The starting design is a 65-residue minibinder that sits against a phage terminase large subunit family protein from Enterobacteriaceae.

Target: MGETVWSTAFFRALRPKSRLTVSEWADKYRHVAQGTSPEPGPWRTSRVPYLREPMDVIGDADTETVVMQCSSQIGKSELQLNVMGYFADQEPSPQLMIYPTVEAAEAFSKERIDPTFKYSPGLKHKLHEGKEGRGAAKKSSTTIRMKHYAGGYIALVGANSPAGLASRPIRILLADEIDRYGVTQEGDPLKLGIQRTTNFHNRKKVFVSTPVLEETSKNPQVV

Starting design: MGPVELLNPNIKGKPRPIYVFQFFDDIDEEELKRKKEEMKELLKDVKDESDIKEIFKKMNEVFKK

Modelled complex:
């Protein structure tokens, strides 16, 4: 009788549950918010099974760099939201999202990231929101371009204004719509973002783009 | 449609591979095989992600046909 009680406490201290894969985390803890999809409610990887491997590879401890090209409008966004949620909840980390413009970054923040954090069981109440006074000093507050949670944050930047990239170490880099990034006087936004990850040995870099069926990307702003 | 995963074994030290996923619609297995071999050849000299836009440019070449 006494050995049984002691053994239970000992097990919890020595061997916590193994961490989930990204797809397992999403199936369990991610909800698709109403108004952001025709299929709101619990996320189910089985509805988009082609995303399972990319998501789980990103989450693998040995994976540093993933490059993905996908034409699915929903698939790209959902993969990014699942990865962001995973690295906010399961493995809290400083994250950086790069979009072609600041306006695109802010739209994604308001329309996709905020509802995902509000309606997902694994993410509810994670964001530090200290706009209103609380008596005790708030450590950090969430804004449209900076989401704060215990153990990390998500910074959102536009490739057309990379100045904000210079100051914060990043573990998880997500860059979307790479083919649309232009040249700036402040340098190459991708290289600046990658440079922010060098302080973490367990860094992850995910680069995503849409396939080009025409010659429109032959005149890229990639020089 | 399926992902294409590529490894870059020529990176010295303890390199971690670069995983490349490229999705195609309405592609049969023989054409997918051909595209995977073409992608491996185009990316064989990639050392790291220092020129990620060049990697995507090559991926677009495989995607076009």
């Amino acid at each position: 009788m006494g050995e049984t009680v002691w053994s239970t406490a000992f097990f919890r201290a020595l061997r916590p549950k193994s961490r989930l894969t990204v797809s397992e985390w999403a199936d369990k803890y991610r909800h698709v918010a109403q108004g952001t999809s025709p299929e709101p409610g619990p996320w189910r990887t089985s509805r988009v099974p082609y995303l399972r491997e990319p998501m789980d590879v990103i989450g693998d401890a040995d994976t540093e760099t993933v490059v993905m090209q996908c034409s699915s409008q929903i698939g790209k966004s959902e993969l990014q939201l699942n990865v962001m949620g995973y690295f906010a909840d399961q493995e809290p980390s400083p994250q950086l999202m790069i979009y072609p413009t600041v306006e695109a970054a802010e739209a994604f923040s308001k329309e996709r990231i905020d509802p995902t954090f509000k309606y997902s069981p694994g993410l509810k109440h994670k964001l530090h929101e200290g706009k209103e006074g609380r008596g005790a000093a708030k450590k950090s507050s969430t804004t449209i371009r900076m989401k704060h949670y215990a153990g990390g944050y998500i910074a959102l930047v536009g490739a057309n204004s990379p100045a904000g990239l210079a100051s914060r170490p990043i573990r998880i880099l997500l860059a979307d719509e790479i083919d649309r990034y232009g040249v700036t006087q402040e340098g190459d936004p991708l290289k600046l973002g990658i440079q922010r990850t060098t302080n973490f040995h367990n860094r992850k870099k995910v680069f995503v783009s849409t396939p080009v069926l025409e010659e429109t990307s032959k005149n890229p702003q990639v020089v | 449609m399926g992902p294409v995963e590529l490894l870059n074994p020529n990176i010295k030290g303890k390199p971690r591979p670069i995983y490349v996923f490229q999705f195609f619609d309405d592609i049969d297995e023989e054409e997918l095989k051909r595209k995977k071999e073409e992608m491996k050849e185009l990316l064989k000299d990639v050392k790291d992600e220092s020129d990620i836009k060049e990697i995507f440019k090559k991926m677009n070449e495989v995607f076009k046909k």

The binder's second strand pairs backbone to backbone with target T65, V67 and Q69, while its second helix covers a largely hydrophobic patch including target I178, L190 and F207. All structures and binding effects here come from computation, not measurement. Each mutant is compared with the reference, the best design so far. Edited positions are the binder's, and the residues they contact are the target's.

## Position 56

Helix residue F56 nestles among V67, M68, Q69, I178 and F207 to S209. What does F to Y at position 56 do?

The mutant scores about level with the reference and is set aside. The binder shifts, and Y56 touches only I178 and S209. The contacts do not explain why this costs so little.

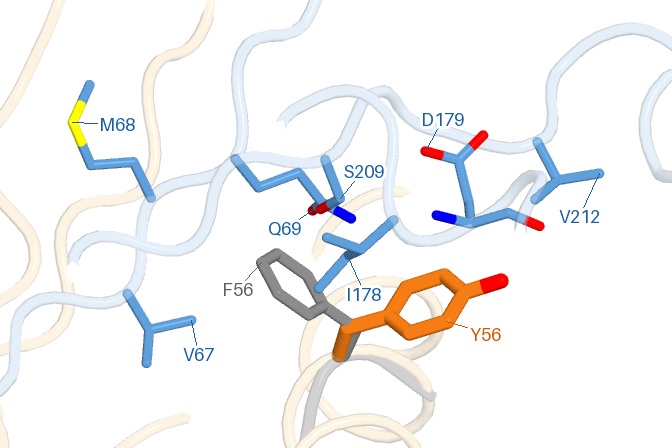
F to Y at position 56 near target V67, I178 and S209, with the old side chain gray, the new one orange and target residues blue. These views use one predicted model apiece and draw its polar contacts as dashes; the description keeps to bonds found in a majority of the models.

## Position 52

I52, on the same helix, rests against L190 and F207. How does I to M at position 52 fare?

The modelled interaction gets weaker. M52 keeps F207 but loses L190, and the binder moves, pulling its F56 off target M68 and V208. Branched isoleucine probably fits here better than flexible methionine.

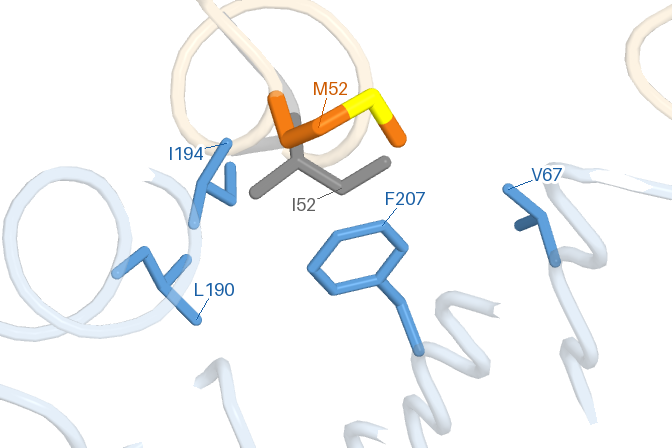
I to M at position 52, with target L190 and F207.

## Position 53

K53 lies against L190. What follows from K to M at position 53?

The predicted effect is negative. M53 still touches only L190, and the pose shifts. Simply removing the charge appears insufficient here.

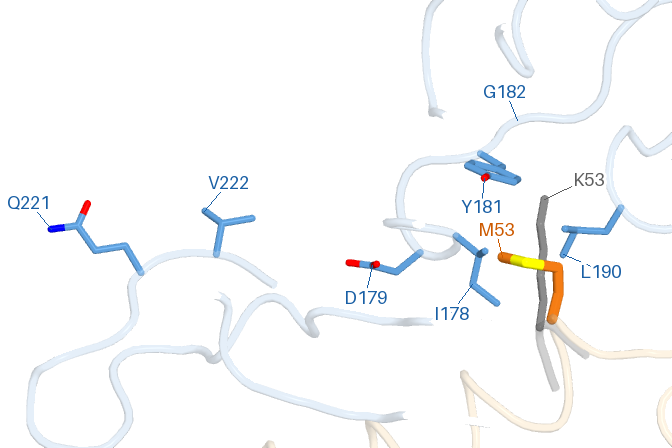
K to M at position 53, with target I178, Y181 and L190.

## Positions 21 and 53

Strand residue F21 covers E53, P54, V57, V66 and M68, while K53 touches L190. What about F to S at position 21 with K to M at position 53?

This mutant scores below the reference. In a shifted pose, S21 keeps the backbone pairing but packs only against P54 and M68, and M53 adds I178. Serine probably leaves a hydrophobic surface underfilled, though the methionine was already unfavorable alone.

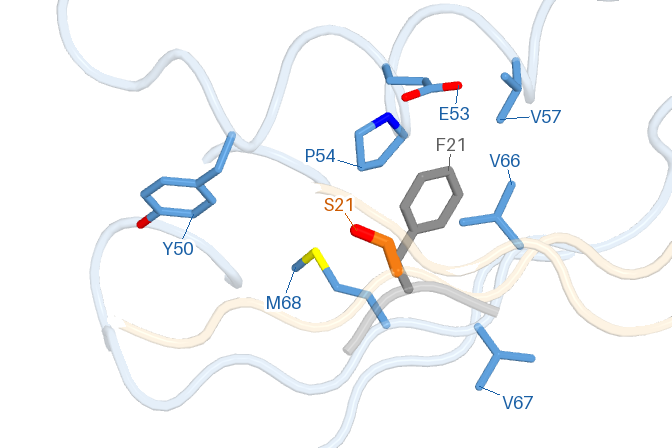
F to S at position 21, with target P54, V57, V66 and M68.

## Positions 4, 8 and 64

V4 and N8 have no lasting target contact, and K64 grazes V212. What happens with V to I at position 4, N to G at position 8 and K to N at position 64?

Binding is predicted to strengthen, and this mutant becomes the reference. I4 and G8 stay off the target, while N64 hydrogen bonds to the V212 backbone and touches E214. That bond may help anchor the helix end, but no edit is tested separately.

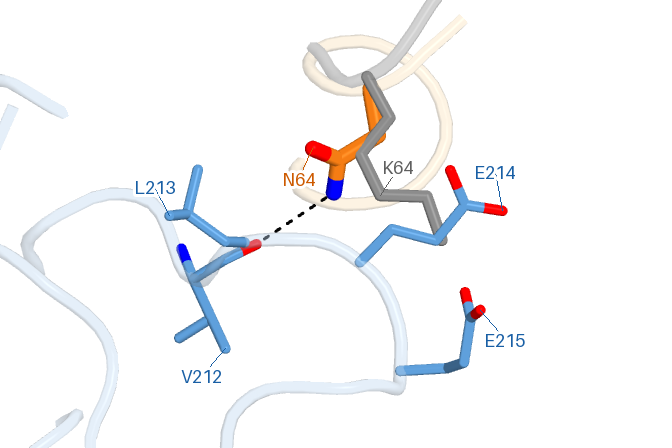
K to N at position 64, with target V212, L213 and E214.

## Positions 52 and 56

I52 now touches F207, and F56 fills its original pocket. How does I to S at position 52 combine with F to Y at position 56?

The mutant scores far below the reference, and no reliable placement emerges. Since the tyrosine alone was tolerated earlier, suspicion falls on the small, polar serine or on the combination.

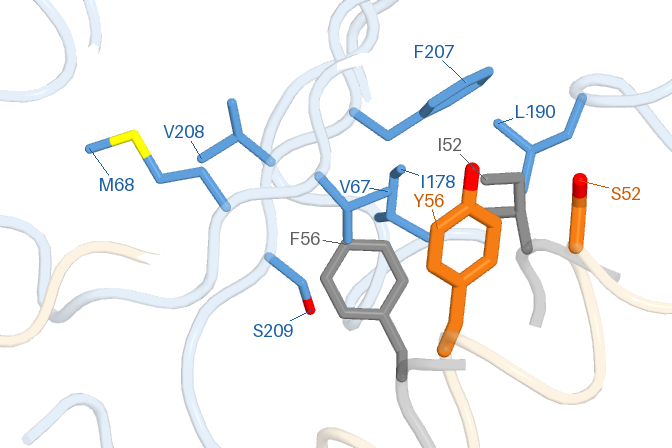
I to S at position 52 and F to Y at position 56, overlaid on the reference pose near target I178, L190 and F207.

## Positions 23, 52 and 59

F23 contacts Y50, P54, M68, C70 and I74, I52 meets F207, and M59 meets V67 and Q69. What comes of F to Y at position 23, I to A at position 52 and M to W at position 59?

The modelled interaction gets much weaker. Y23 hydrogen bonds to the Y50 backbone but loses P54 and I74, A52 keeps F207, and W59 hydrogen bonds to Q69 but loses V67. The binder shifts, breaking its N64 bond to target V212. The new bonds apparently cannot offset poorer packing, though no single edit can be blamed.

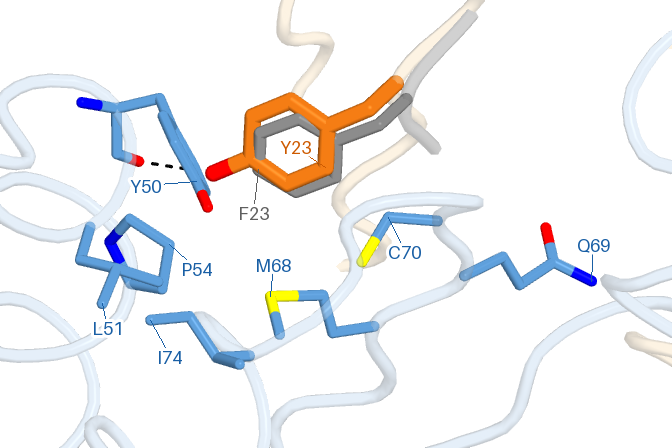
F to Y at position 23, with target Y50, P54, M68 and C70.

## Positions 49 and 53

Loop residue E49 forms a salt bridge with K205, touches I194 and sits near the like-charged E64. K53 touches L190. What about E to D at position 49 with K to F at position 53?

The pair is expected to enhance affinity, and both edits carry forward. D49 keeps the salt bridge and adds a hydrogen bond to T65. F53 spreads across I178, Y181, D188 and L190. A broad ring plausibly covers this patch better than lysine or methionine, although D49 may also contribute.

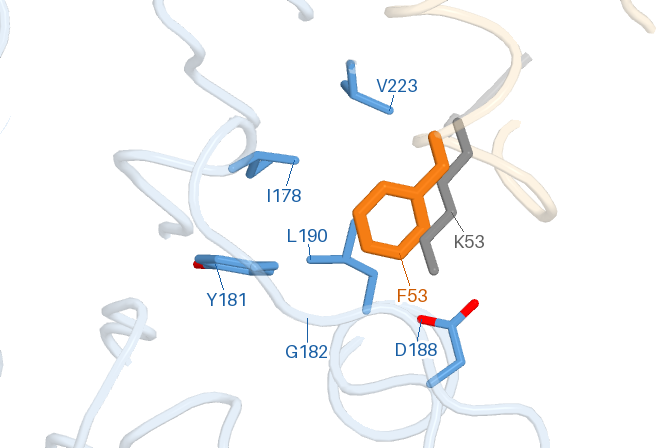
K to F at position 53, with target I178, Y181, D188 and L190.

## Position 63

Near the helix end, F63 lies against P211 and L213. What does F to Y at position 63 bring?

The predicted effect is positive, making this mutant the reference. Y63 has the same partners, while binder Q22 gains packing against target Q69. The hydroxyl shows no new bond, so the cause remains unclear.

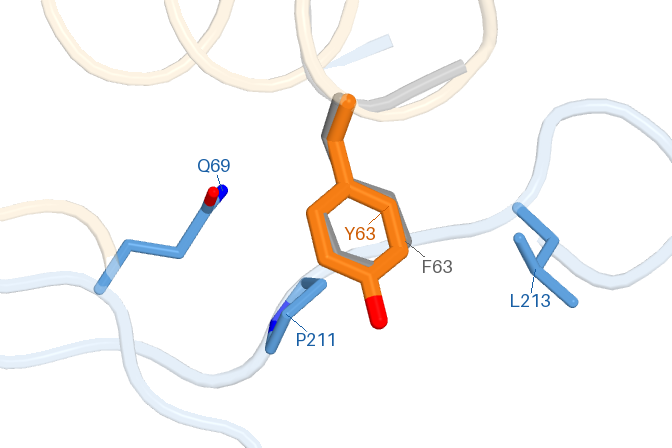
F to Y at position 63, with target Q69, P211 and L213.

## Position 56 again

F56 still sits among V67 to Q69, I178 and F207 to S209. How does F to W at position 56 fare?

It is predicted to weaken binding. W56 hydrogen bonds to S209 and touches I178, D179 and V212, but leaves the other pocket residues. Binder F53 also loses target I178 and Y181. The double ring is probably too bulky to sit as phenylalanine does.

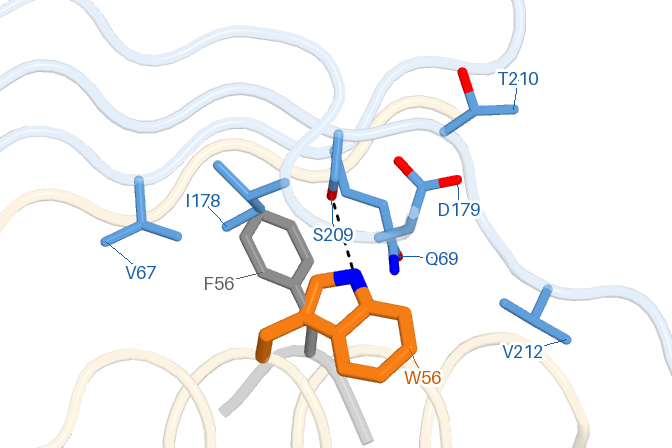
F to W at position 56, with target V67, I178, D179 and S209.

## Positions 25 and 53

Loop residue D25 hydrogen bonds to S71, and F53 now contacts I178, Y181, D188, L190, Q221 and V222. What follows from D to E at position 25 with F to K at position 53?

The reference scores above this mutant. The pose shifts, E25 only brushes S71, and K53 retains L190 while hydrogen bonding to the Y181 backbone. Lost aromatic packing is a likely cause, though either edit could matter.

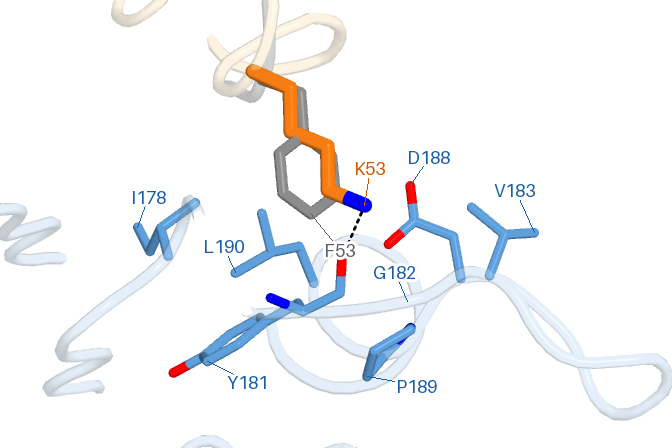
F to K at position 53, with target I178, Y181 and L190.

## Positions 8, 16 and 53

G8 is off the interface, loop residue R16 touches E64 and hydrogen bonds to H201, and F53 covers its patch. What about G to D at position 8, R to P at position 16 and F to K at position 53?

Together they are expected to reduce affinity. D8 makes no lasting contact, and P16 keeps only E64. K53 touches L190, bonds to the Y181 backbone and forms a salt bridge with D188, yet even these polar contacts seem a poor substitute for the ring.

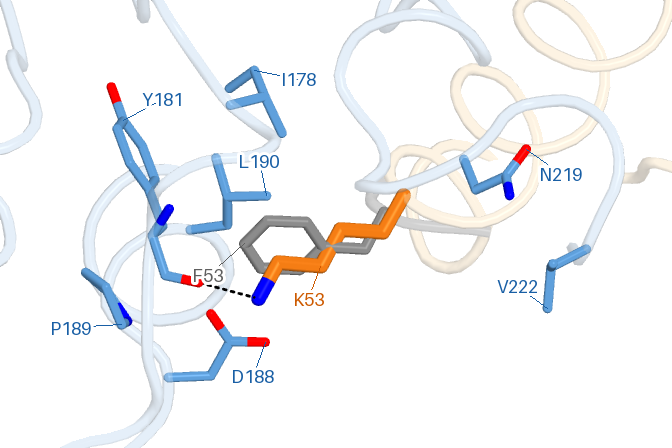
F to K at position 53, with target Y181, D188 and L190.

## Positions 16, 22 and 53

R16 and F53 sit as before, and strand residue Q22 hydrogen bonds to Q69. What comes of R to P at position 16, Q to M at position 22 and F to K at position 53?

The modelled interaction gets weaker. P16 leaves the target, M22 touches Q69 without the bond, and K53 meets only L190. The lysine is common to these three setbacks, which points to the missing ring.

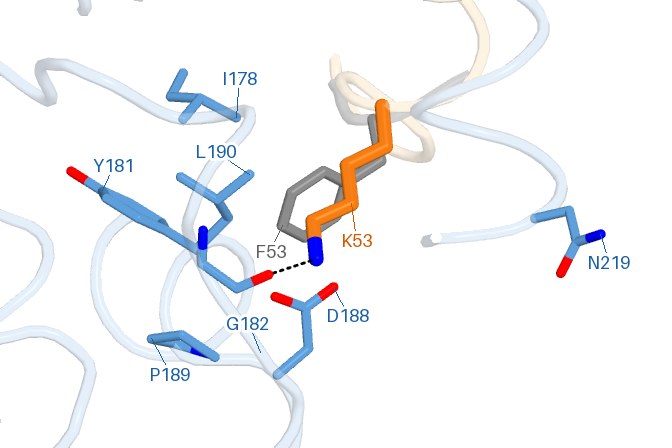
F to K at position 53, with target I178, D188 and L190.

## Position 54

Helix residue E54 has no lasting target contact. What does E to D at position 54 do?

The predicted effect is neutral, and the reference stays. D54 is also clear of the target, which probably explains the indifference.

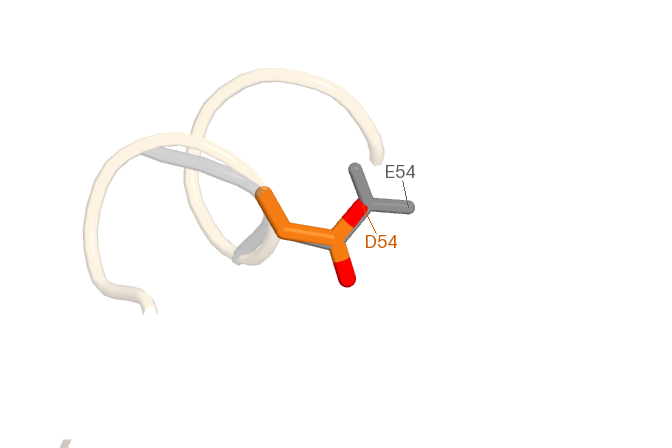
E to D at position 54, with no target residue near enough to draw.

## Position 16

R16 touches E64 and hydrogen bonds to H201. How does R to P at position 16 fare alone?

It scores about the same as the reference and is not kept. P16 retains E64 without the H201 bonds, so those seem dispensable. Proline alone is thus unlikely to explain the earlier setbacks.

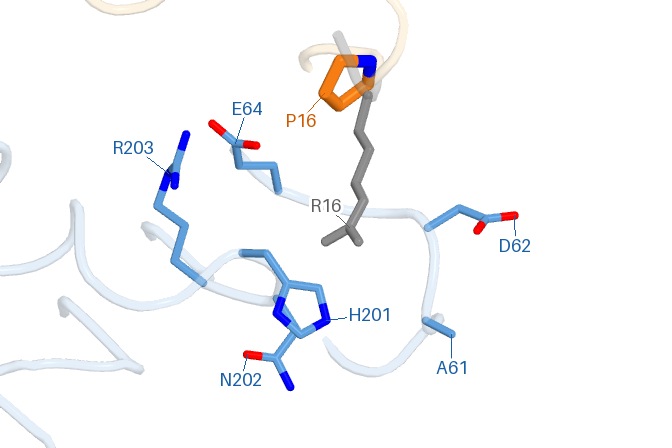
R to P at position 16, with target E64 and H201.

## Positions 22 and 25

Q22 hydrogen bonds to Q69, and D25 to S71. What about Q to M at position 22 with D to E at position 25?

Predicted binding is essentially unchanged, and the reference stands. M22 packs against Q69, and E25 keeps the S71 bond. Their tolerance further implicates the lysine at position 53 in the mutants that included these edits.

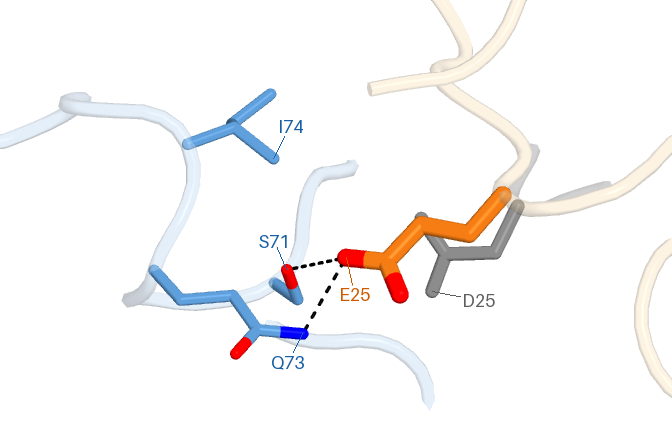
D to E at position 25, with target S71, Q73 and I74.

## What the target favors

The best design is the mutant that introduced Y63, and it also carries I4, G8, D49, F53 and N64. It scores far above the start, with a confidently predicted interface.

Final design: MGPIELLGPNIKGKPRPIYVFQFFDDIDEEELKRKKEEMKELLKDVKDDSDIFEIFKKMNEVYNK

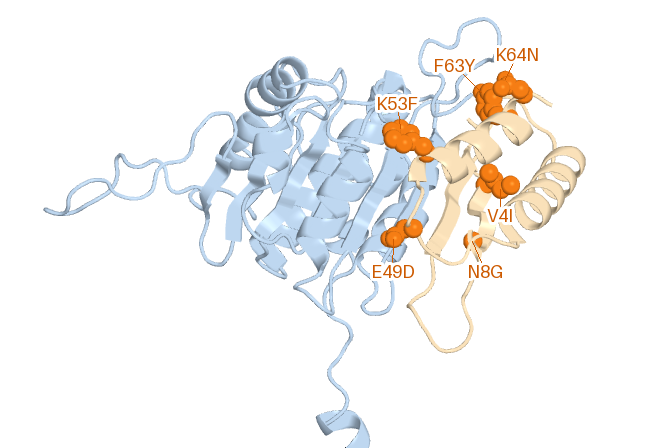
The final complex, with the target pale blue, the binder pale orange and side chains that differ from the start as orange spheres.

The predictions favor a binder strand paired with target T65 to Q69, with F21 and F23 covering the hydrophobic surface around target P54 and M68. On the binder's helix they favor branched I52 against L190 and F207, aromatic F53 over I178 and Y181, F56 in the central pocket, and Y63 against P211 and L213. At the edges, binder D49 near K205 and N64 at the V212 backbone belong to favorable combinations, while positions 16, 22, 25 and 54 tolerate the changes tried.

They argue against replacing I52, putting lysine or methionine at position 53, or enlarging position 56 to tryptophan, and give no support to shrinking F21. On this target, added hydrogen bonds appear to be a poor trade for well-fitted hydrophobic packing.